Scientist: The binder covers a patch of strands and neighbouring loops on a C2 domain-containing protein from Fagaceae, the beech and oak family. It is a 63-residue minibinder, with helices and strands of its own.

The target sequence is: MECKVLDITINSAKDLQDVNLFFKMKVYAAVSIQDYNLIKDDTCMQLQITPIDKDSGPNPEWNFRMKFRVDTFATQQNRLILVVELKADKKLGNKDIGEVQVPMKELLDRFGESKNEISVSYSVITPSGEPKGLLYFTYKFSSKFTVESGDMPVSAALNWK

The starting binder is: EESREAQTLRLKIEFLEKRFGSSKKSKNIYVYDPRNEAFIPVNRENAPKVLERMRKRLKELQQ

Predicted starting complex, target first:
């Protein structure tokens, strides 16, 4: 399996839907790359989560770097979607503010033309399906490398105490 | 005052509980662990054990 590393910085969001009635939103982003392998009826995702911005309400700023392994073939087949879920942290769970979905192929094609780190913005779509707010992130792709299929480190789970 | 490690762990637990709390078919969620710079595989079969260990760690961090 031929892969690239997606190096992505989740910069900020602006003008998000306010889902709290009484308190300033404390906003974080759950970032995943989702693989829609319809043949196996199997879904797979890589998940990373930003820290919480406690102070900025509907205009969070994180500038948080993440790295993901991206299967080049699956990307070229338009199977992979970058999903950024924006959530408000609350004492009794969380509330969904909205999300951004971007085909990984789109990000890779845009990068291939520039060869430089790219800054972009995308409209945030609320649970009702309406656009409200913008998400800002910056990304680049590393050079190709090869891994065996399913080569994710399982031993890391054994380090939880 | 919640540390960043405790905060991030709590948010991961919450995400996993929501996704594996349904009766939906097989899912594989690879959750990033910054301590080991590696992803931890979570599926329906091992999720209870993984979550138990994550909750134990969270309690330790909150002491």
């Amino acid at each position: 399996m031929e892969c690239k590393v997606l190096d992505i910085t989740i910069n900020s969001a602006k003008d998000l839907q306010d889902v709290n009635l009484f308190f300033k939103m404390k906003v974080y982003a759950a970032v995943s790359i989702q693989d829609y392998n319809l043949i196996k009826d199997d879904t797979c995702m890589q998940l990373q989560i930003t820290p919480i911005d406690k102070d900025s309400g509907p205009n969070p700023e994180w500038n948080f770097r993440m790295k993901f392994r991206v299967d080049t073939f699956a990307t070229q087949q338009n199977r992979l979607i970058l999903v950024v879920e924006l959530k408000a942290d609350k004492k009794l769970g969380n509330k969904d503010i909205g999300e951004v979905q971007v085909p990984m192929k789109e990000l890779l094609d845009r990068f291939g033309e520039s060869k430089n780190e790219i800054s972009v913005s995308y409209s945030v779509i609320t649970p009702s399906g309406e656009p409200k707010g913008l998400l800002y992130f910056t990304y680049k792709f590393s050079s190709k490398f090869t891994v065996e299929s399913g080569d994710m480190p399982v031993s890391a789970a054994l380090n939880w105490k | 005052e919640e540390s960043r490690e405790a905060q991030t762990l709590r948010l991961k637990i919450e995400f996993l509980e929501k996704r594996f709390g349904s009766s939906k078919k097989s899912k594989n969620i690879y959750v990033y662990d910054p301590r080991n710079e590696a992803f931890i595989p979570v599926n329906r079969e091992n999720a209870p054990k993984v979550l138990e260990r994550m909750r134990k760690r969270l309690k330790e961090l909150q002491q």

Colleague: A computational model predicts these structures and binding changes, so nothing here is measured. Each variant is compared with the working design, the best so far, and every substitution is in the binder.

Scientist: Binder Tyr32, on the first strand, pairs its backbone with target Leu47 and rests against Gln48. What is your verdict on Y32L: help, hindrance or neither?

Colleague: A large predicted hindrance. Leucine keeps no steady target contact, and binder Phe39 loses target Gln48, although binder Lys27 gains Thr43. The flat ring probably supports this end of the strand pairing better than a branched side chain.

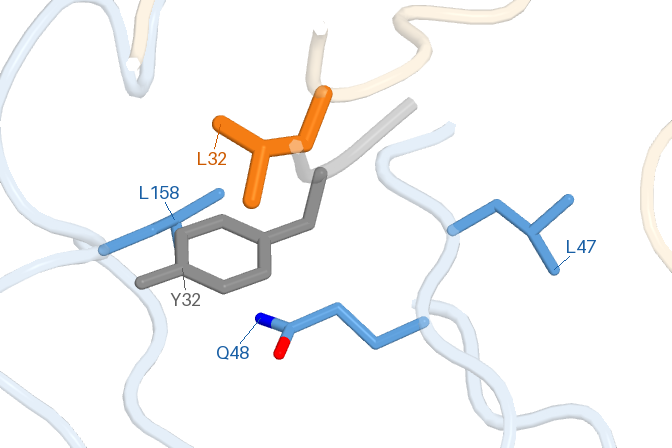
Y32L near target Leu47, Gln48 and Leu158, with the old side chain gray, the new one orange and target residues blue. In every panel, a dashed line is a polar contact in that particular model; the description keeps to bonds found in a majority of the models.

Scientist: Binder Leu11, on the first helix, nestles against target Tyr28, Ile49 and Ile52. Before I order L11V, does it hurt binding?

Colleague: Yes, predicted binding suffers badly. Valine still meets Tyr28 and Ile49 but loses Ile52, and binder Gln7 loses its hydrogen bond to that residue. Valine seems too short to span this hydrophobic patch.

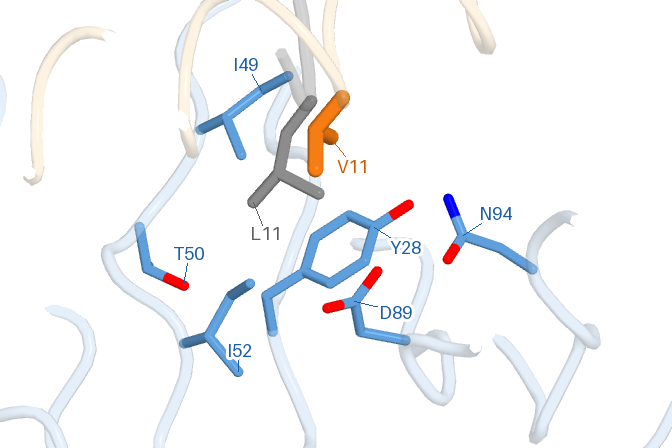
L11V beside target Tyr28, Ile49 and Ile52.

Scientist: That Gln7, a helical turn away, lies against target Ile52 and hydrogen-bonds to its backbone. Is the Q7V variant a stronger or weaker binder?

Colleague: Much weaker, by prediction. Valine still touches Ile52, but its side chain cannot hydrogen-bond, and binder Ile40 also loses target Ala157. The glutamine amide likely fastens the helix to this target loop.

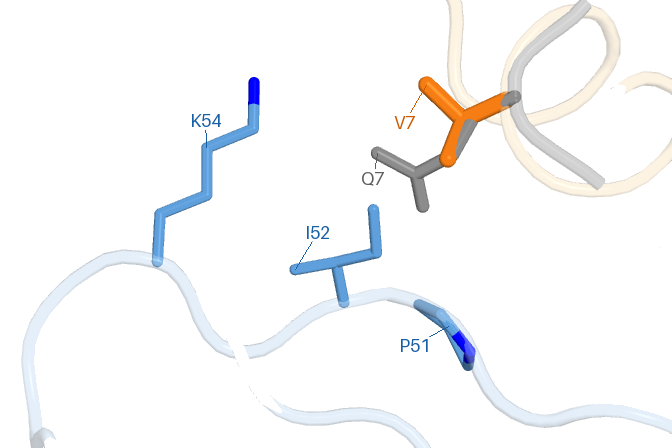
Q7V beside target Pro51, Ile52 and Lys54.

Scientist: Binder Phe15, on the same helix, covers target Ala30, Met45 and Leu47. Binder Arg53, on the second helix, only grazes target Leu158, Trp160 and Lys161. If I introduce F15M and R53M together, does binding go down?

Colleague: Yes, it is predicted to drop sharply. The model cannot place this variant reliably, so its contacts are unknown. I suspect the loss of a rigid ring from a hydrophobic patch, but either substitution could be responsible.

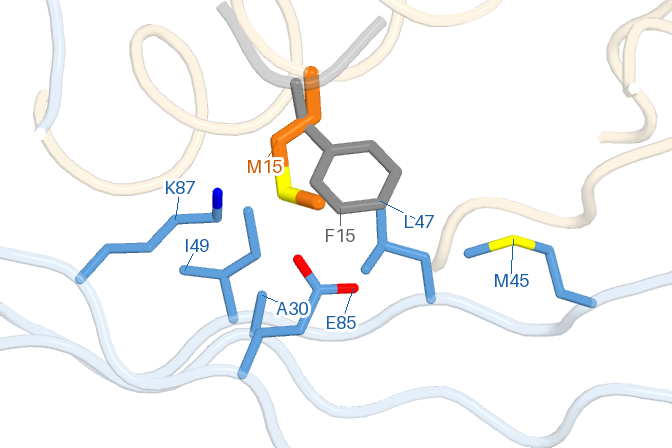
F15M with target Ala30, Met45, Leu47 and their neighbours.

Scientist: Binder Ser26, in the loop before the first strand, brushes target Asp41, Asp42 and Thr43, while binder Ser26's strand neighbour further along, Asp33, touches target Trp160. Would you class binding with S26P plus D33S as increased, decreased or unchanged?

Colleague: Increased, in the prediction, and this becomes the working design. Pro26 settles against target Thr43 and Met45, and Ser33 keeps Trp160. Binder Val31 gains target Leu47 and Trp160, and binder Asn36 hydrogen-bonds to the backbone of Asn159. Proline may stiffen the loop, and serine removes a charge beside a hydrophobic ring, but their contributions cannot be separated.

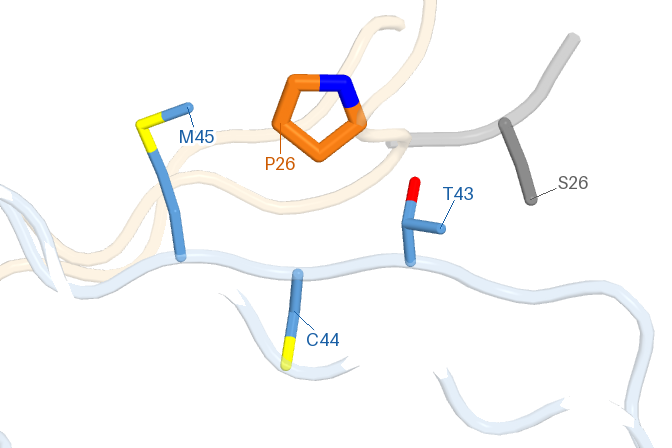
S26P beside target Thr43, Cys44 and Met45, with the old binder laid onto the new pose.

Scientist: Binder Lys27 starts the first strand and now makes a backbone hydrogen bond with target Thr43. Assume K27L is introduced. Is binding predicted to drop?

Colleague: No, it is predicted to rise, so Leu27 joins the working design. It lies against Thr43, while binder Pro26 takes over the backbone bond and touches target Asp42. Binder Arg53 loses target Trp160. The gain plausibly comes from a snugger fit where the strand begins.

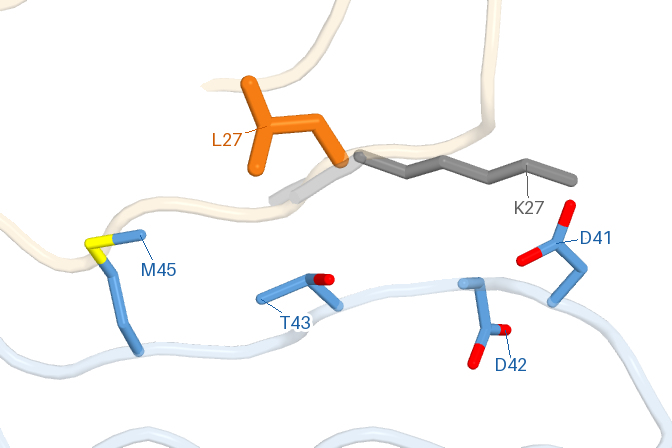
K27L beside target Asp41, Asp42, Thr43 and Met45.

Scientist: Binder Lys18, on the first helix, forms a salt bridge with target Asp96 but sits near the positive Lys87. Does K18R help or hinder?

Colleague: Neither, really, in the model, so lysine stays. Arginine keeps both the bridge and the like-charged neighbour, presumably leaving attraction and repulsion in much the same balance.

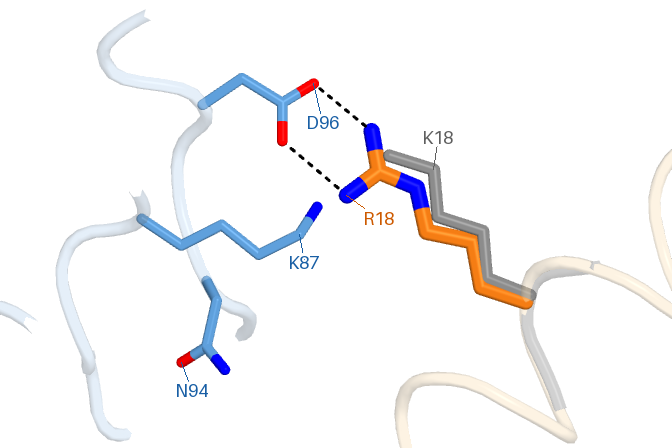
K18R among target Lys87, Asn94 and Asp96.

Scientist: Binder Arg57, on the second helix, leans on target Lys161. Would R57T hurt binding?

Colleague: No, it is predicted to be essentially neutral, and is not kept. Threonine only skims target Trp160 and Lys161, which suggests the original contact contributes little.

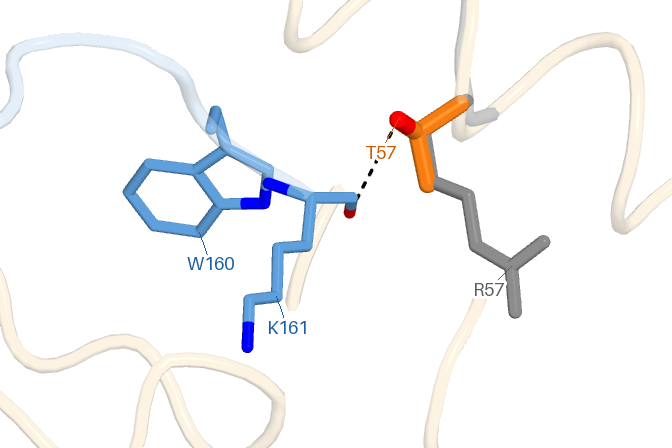
R57T near target Trp160 and Lys161.

Scientist: Binder Arg4, early in the first helix, touches target Pro51. Is R4E stronger or weaker than the working design?

Colleague: The prediction puts it about on par, so arginine remains. Glutamate touches Pro51 too. That contact probably depends on the side chain's carbon stem more than its charge.

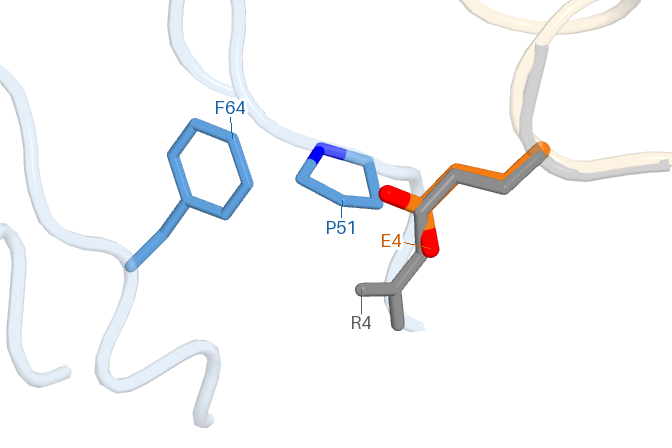
R4E near target Pro51 and Phe64.

Scientist: Binder Asn36, in the loop between the strands, hydrogen-bonds to the backbone of target Asn159 and Lys161 and rests against the latter. If I introduce N36V, does binding go down?

Colleague: No, predicted binding holds steady, and we keep asparagine. Valine has no lasting target contact, so the contacts alone don't explain the tolerance. Perhaps those bonds are worth little more than bonds to water.

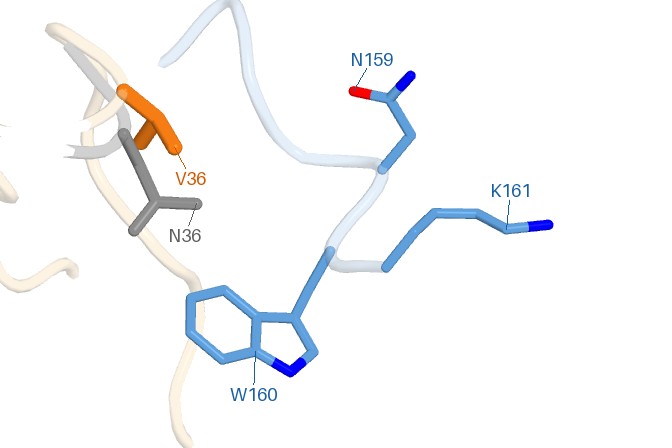
N36V near target Asn159, Trp160 and Lys161.

Scientist: Binder Tyr30 pairs its backbone with target Met45 and Leu47 and touches Cys44, Gln46 and Val154. Binder Tyr32 still meets target Leu47 and Gln48. How would you classify Y30F with Y32F?

Colleague: Predicted binding is unchanged, and the tyrosines stay. The phenylalanines preserve all those contacts, and Phe32 adds target Met152. Set beside Y32L, this suggests that the ring matters at position 32, while both hydroxyls look dispensable.

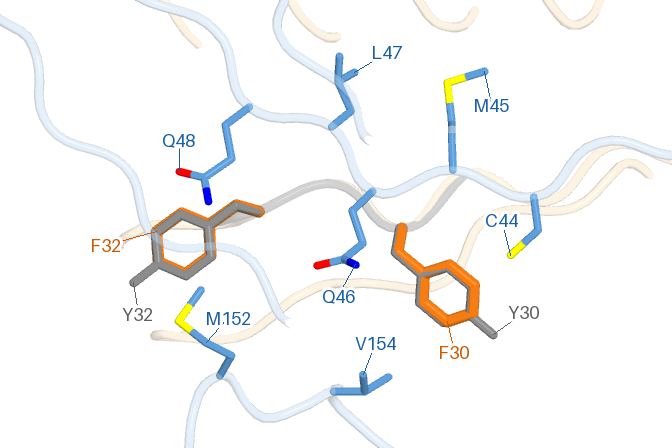
Y30F and Y32F along target Cys44 to Gln48, with Met152 and Val154.

Scientist: Binder Ala38, on the second strand, touches target Pro153. Suppose it becomes threonine, A38T. Is binding predicted to drop?

Colleague: No, it is predicted to stay level, so alanine is retained. Threonine makes no persistent contact, implying that the touch on Pro153 is minor.

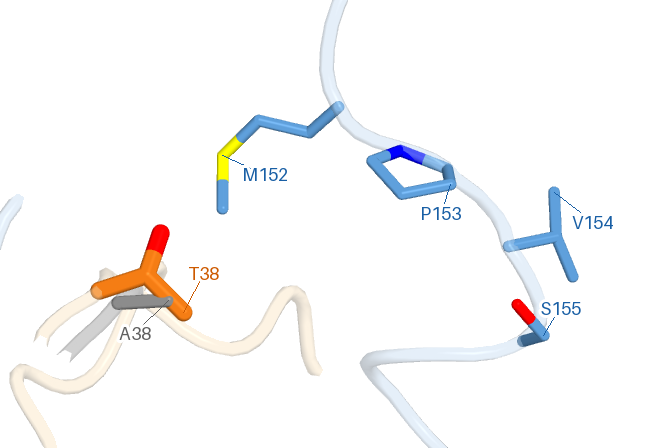
A38T near target Met152, Pro153, Val154 and Ser155.

Scientist: Binder Phe15 still covers target Ala30, Met45 and Leu47, and binder Arg53 now hydrogen-bonds to the backbone of target Leu158. What is the verdict on F15H with R53L?

Colleague: A predicted hindrance, so both are dropped. His15 keeps only Leu47, and Leu53 touches Leu158 without the hydrogen bond, though binder Ile40 gains target Met152. A smaller, polar ring probably suits that greasy patch poorly. Still, both variants at position 15 also replace Arg53, so neither isolates the cause.

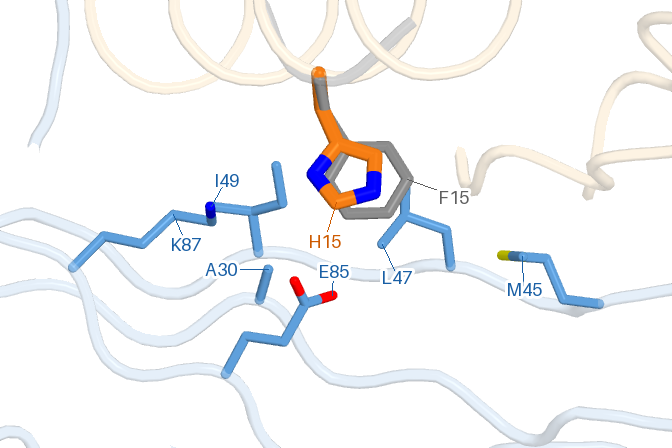
F15H with target Ala30, Met45, Leu47 and their neighbours.

Scientist: Binder Pro26 sits against target Asp42 and shares a backbone hydrogen bond with Thr43. Before P26Y goes on an order, does it hurt?

Colleague: Yes, binding is expected to suffer, and proline stays. Tyrosine makes only glancing contact with Thr43, and binder Lys25 loses its salt bridge to target Asp41. Proline likely holds the loop in a shape that supports both interactions.

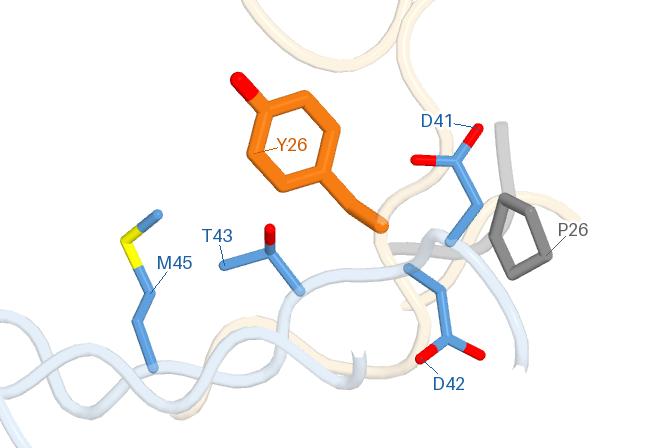
P26Y near target Asp41, Asp42, Thr43 and Met45.

Scientist: Binder Asn28, on the first strand, pairs its backbone with target Thr43 and Met45 and touches Cys44. Is the N28L variant stronger or weaker?

Colleague: Neither, it is modelled as about equal and is not adopted. Leucine preserves the same contacts, probably because the hydrogen bonds use main-chain atoms that both residues share.

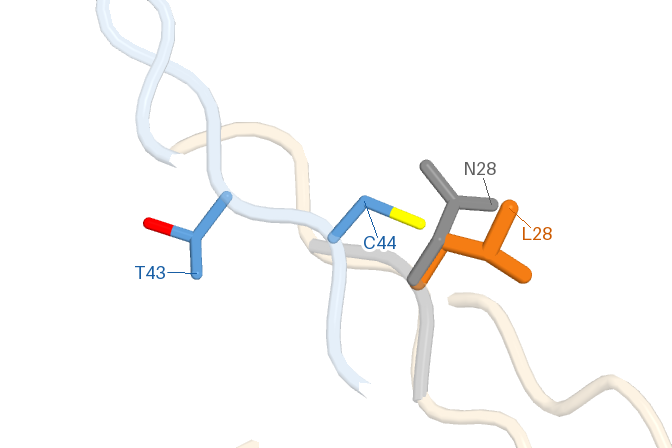
N28L beside target Thr43 and Cys44.

Scientist: Take binder Asn36 again, with its hydrogen bonds to the backbone of target Asn159 and Lys161. If I introduce N36Y, does binding fall?

Colleague: No, it holds steady in the prediction, so the working design stands. Tyrosine keeps a bond to Asn159 and trades Lys161 for contact with Trp160, while binder Tyr30 gains target Met152. With valine also tolerated, this position seems permissive.

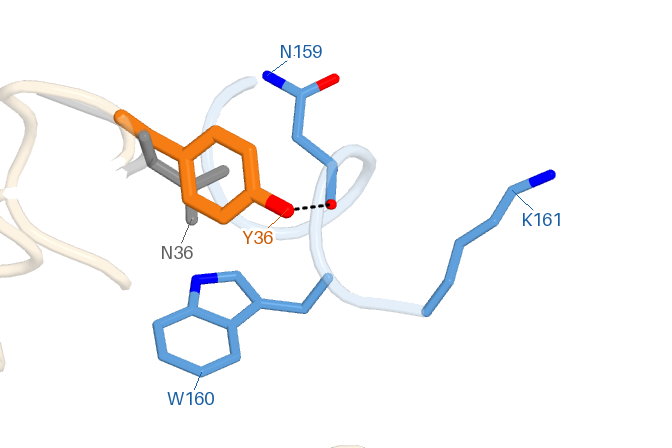
N36Y near target Asn159, Trp160 and Lys161.

Scientist: Which design comes out best overall?

Colleague: The one carrying S26P, K27L and D33S. It is predicted to bind far better than the start, and the model is confident of its interface.

Its sequence is: EESREAQTLRLKIEFLEKRFGSSKKPLNIYVYSPRNEAFIPVNRENAPKVLERMRKRLKELQQ

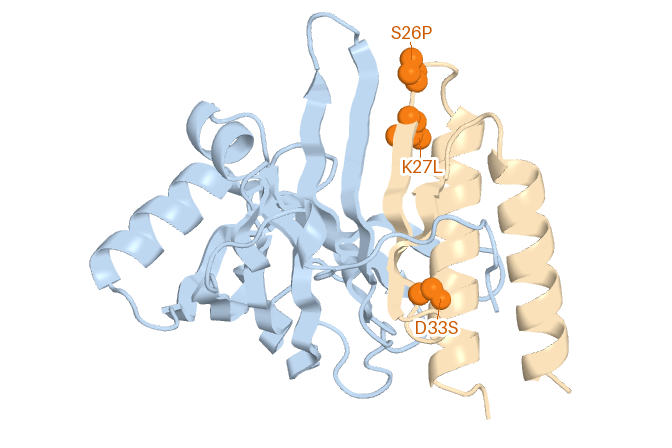
The final complex, with the target pale blue, the binder pale orange and side chains that differ from the start as orange spheres.

Scientist: So what does this target want from a binder?

Colleague: The predictions favor a binder strand paired with target Thr43 to Leu47, alongside a helix covering the adjacent hydrophobic patch. On the strand, they favor aromatic rings at binder positions 30 and 32, with direct evidence at 32. Leading into it, they favor proline at 26 and leucine at 27. Serine at 33, beside target Trp160, is supported only together with that proline.

On the helix, they favor a hydrogen-bonding glutamine at binder position 7 and leucine's reach at 11, both meeting target Ile52. Phenylalanine at 15 is the safest choice over target Ala30, Met45 and Leu47. Binder positions 4, 18, 28, 36, 38 and 57 tolerate the substitutions tried, without predicted gain. Avoid shortening Leu11, removing the amide of Gln7 or the ring at 32, putting tyrosine at 26, or replacing Phe15 and Arg53 together.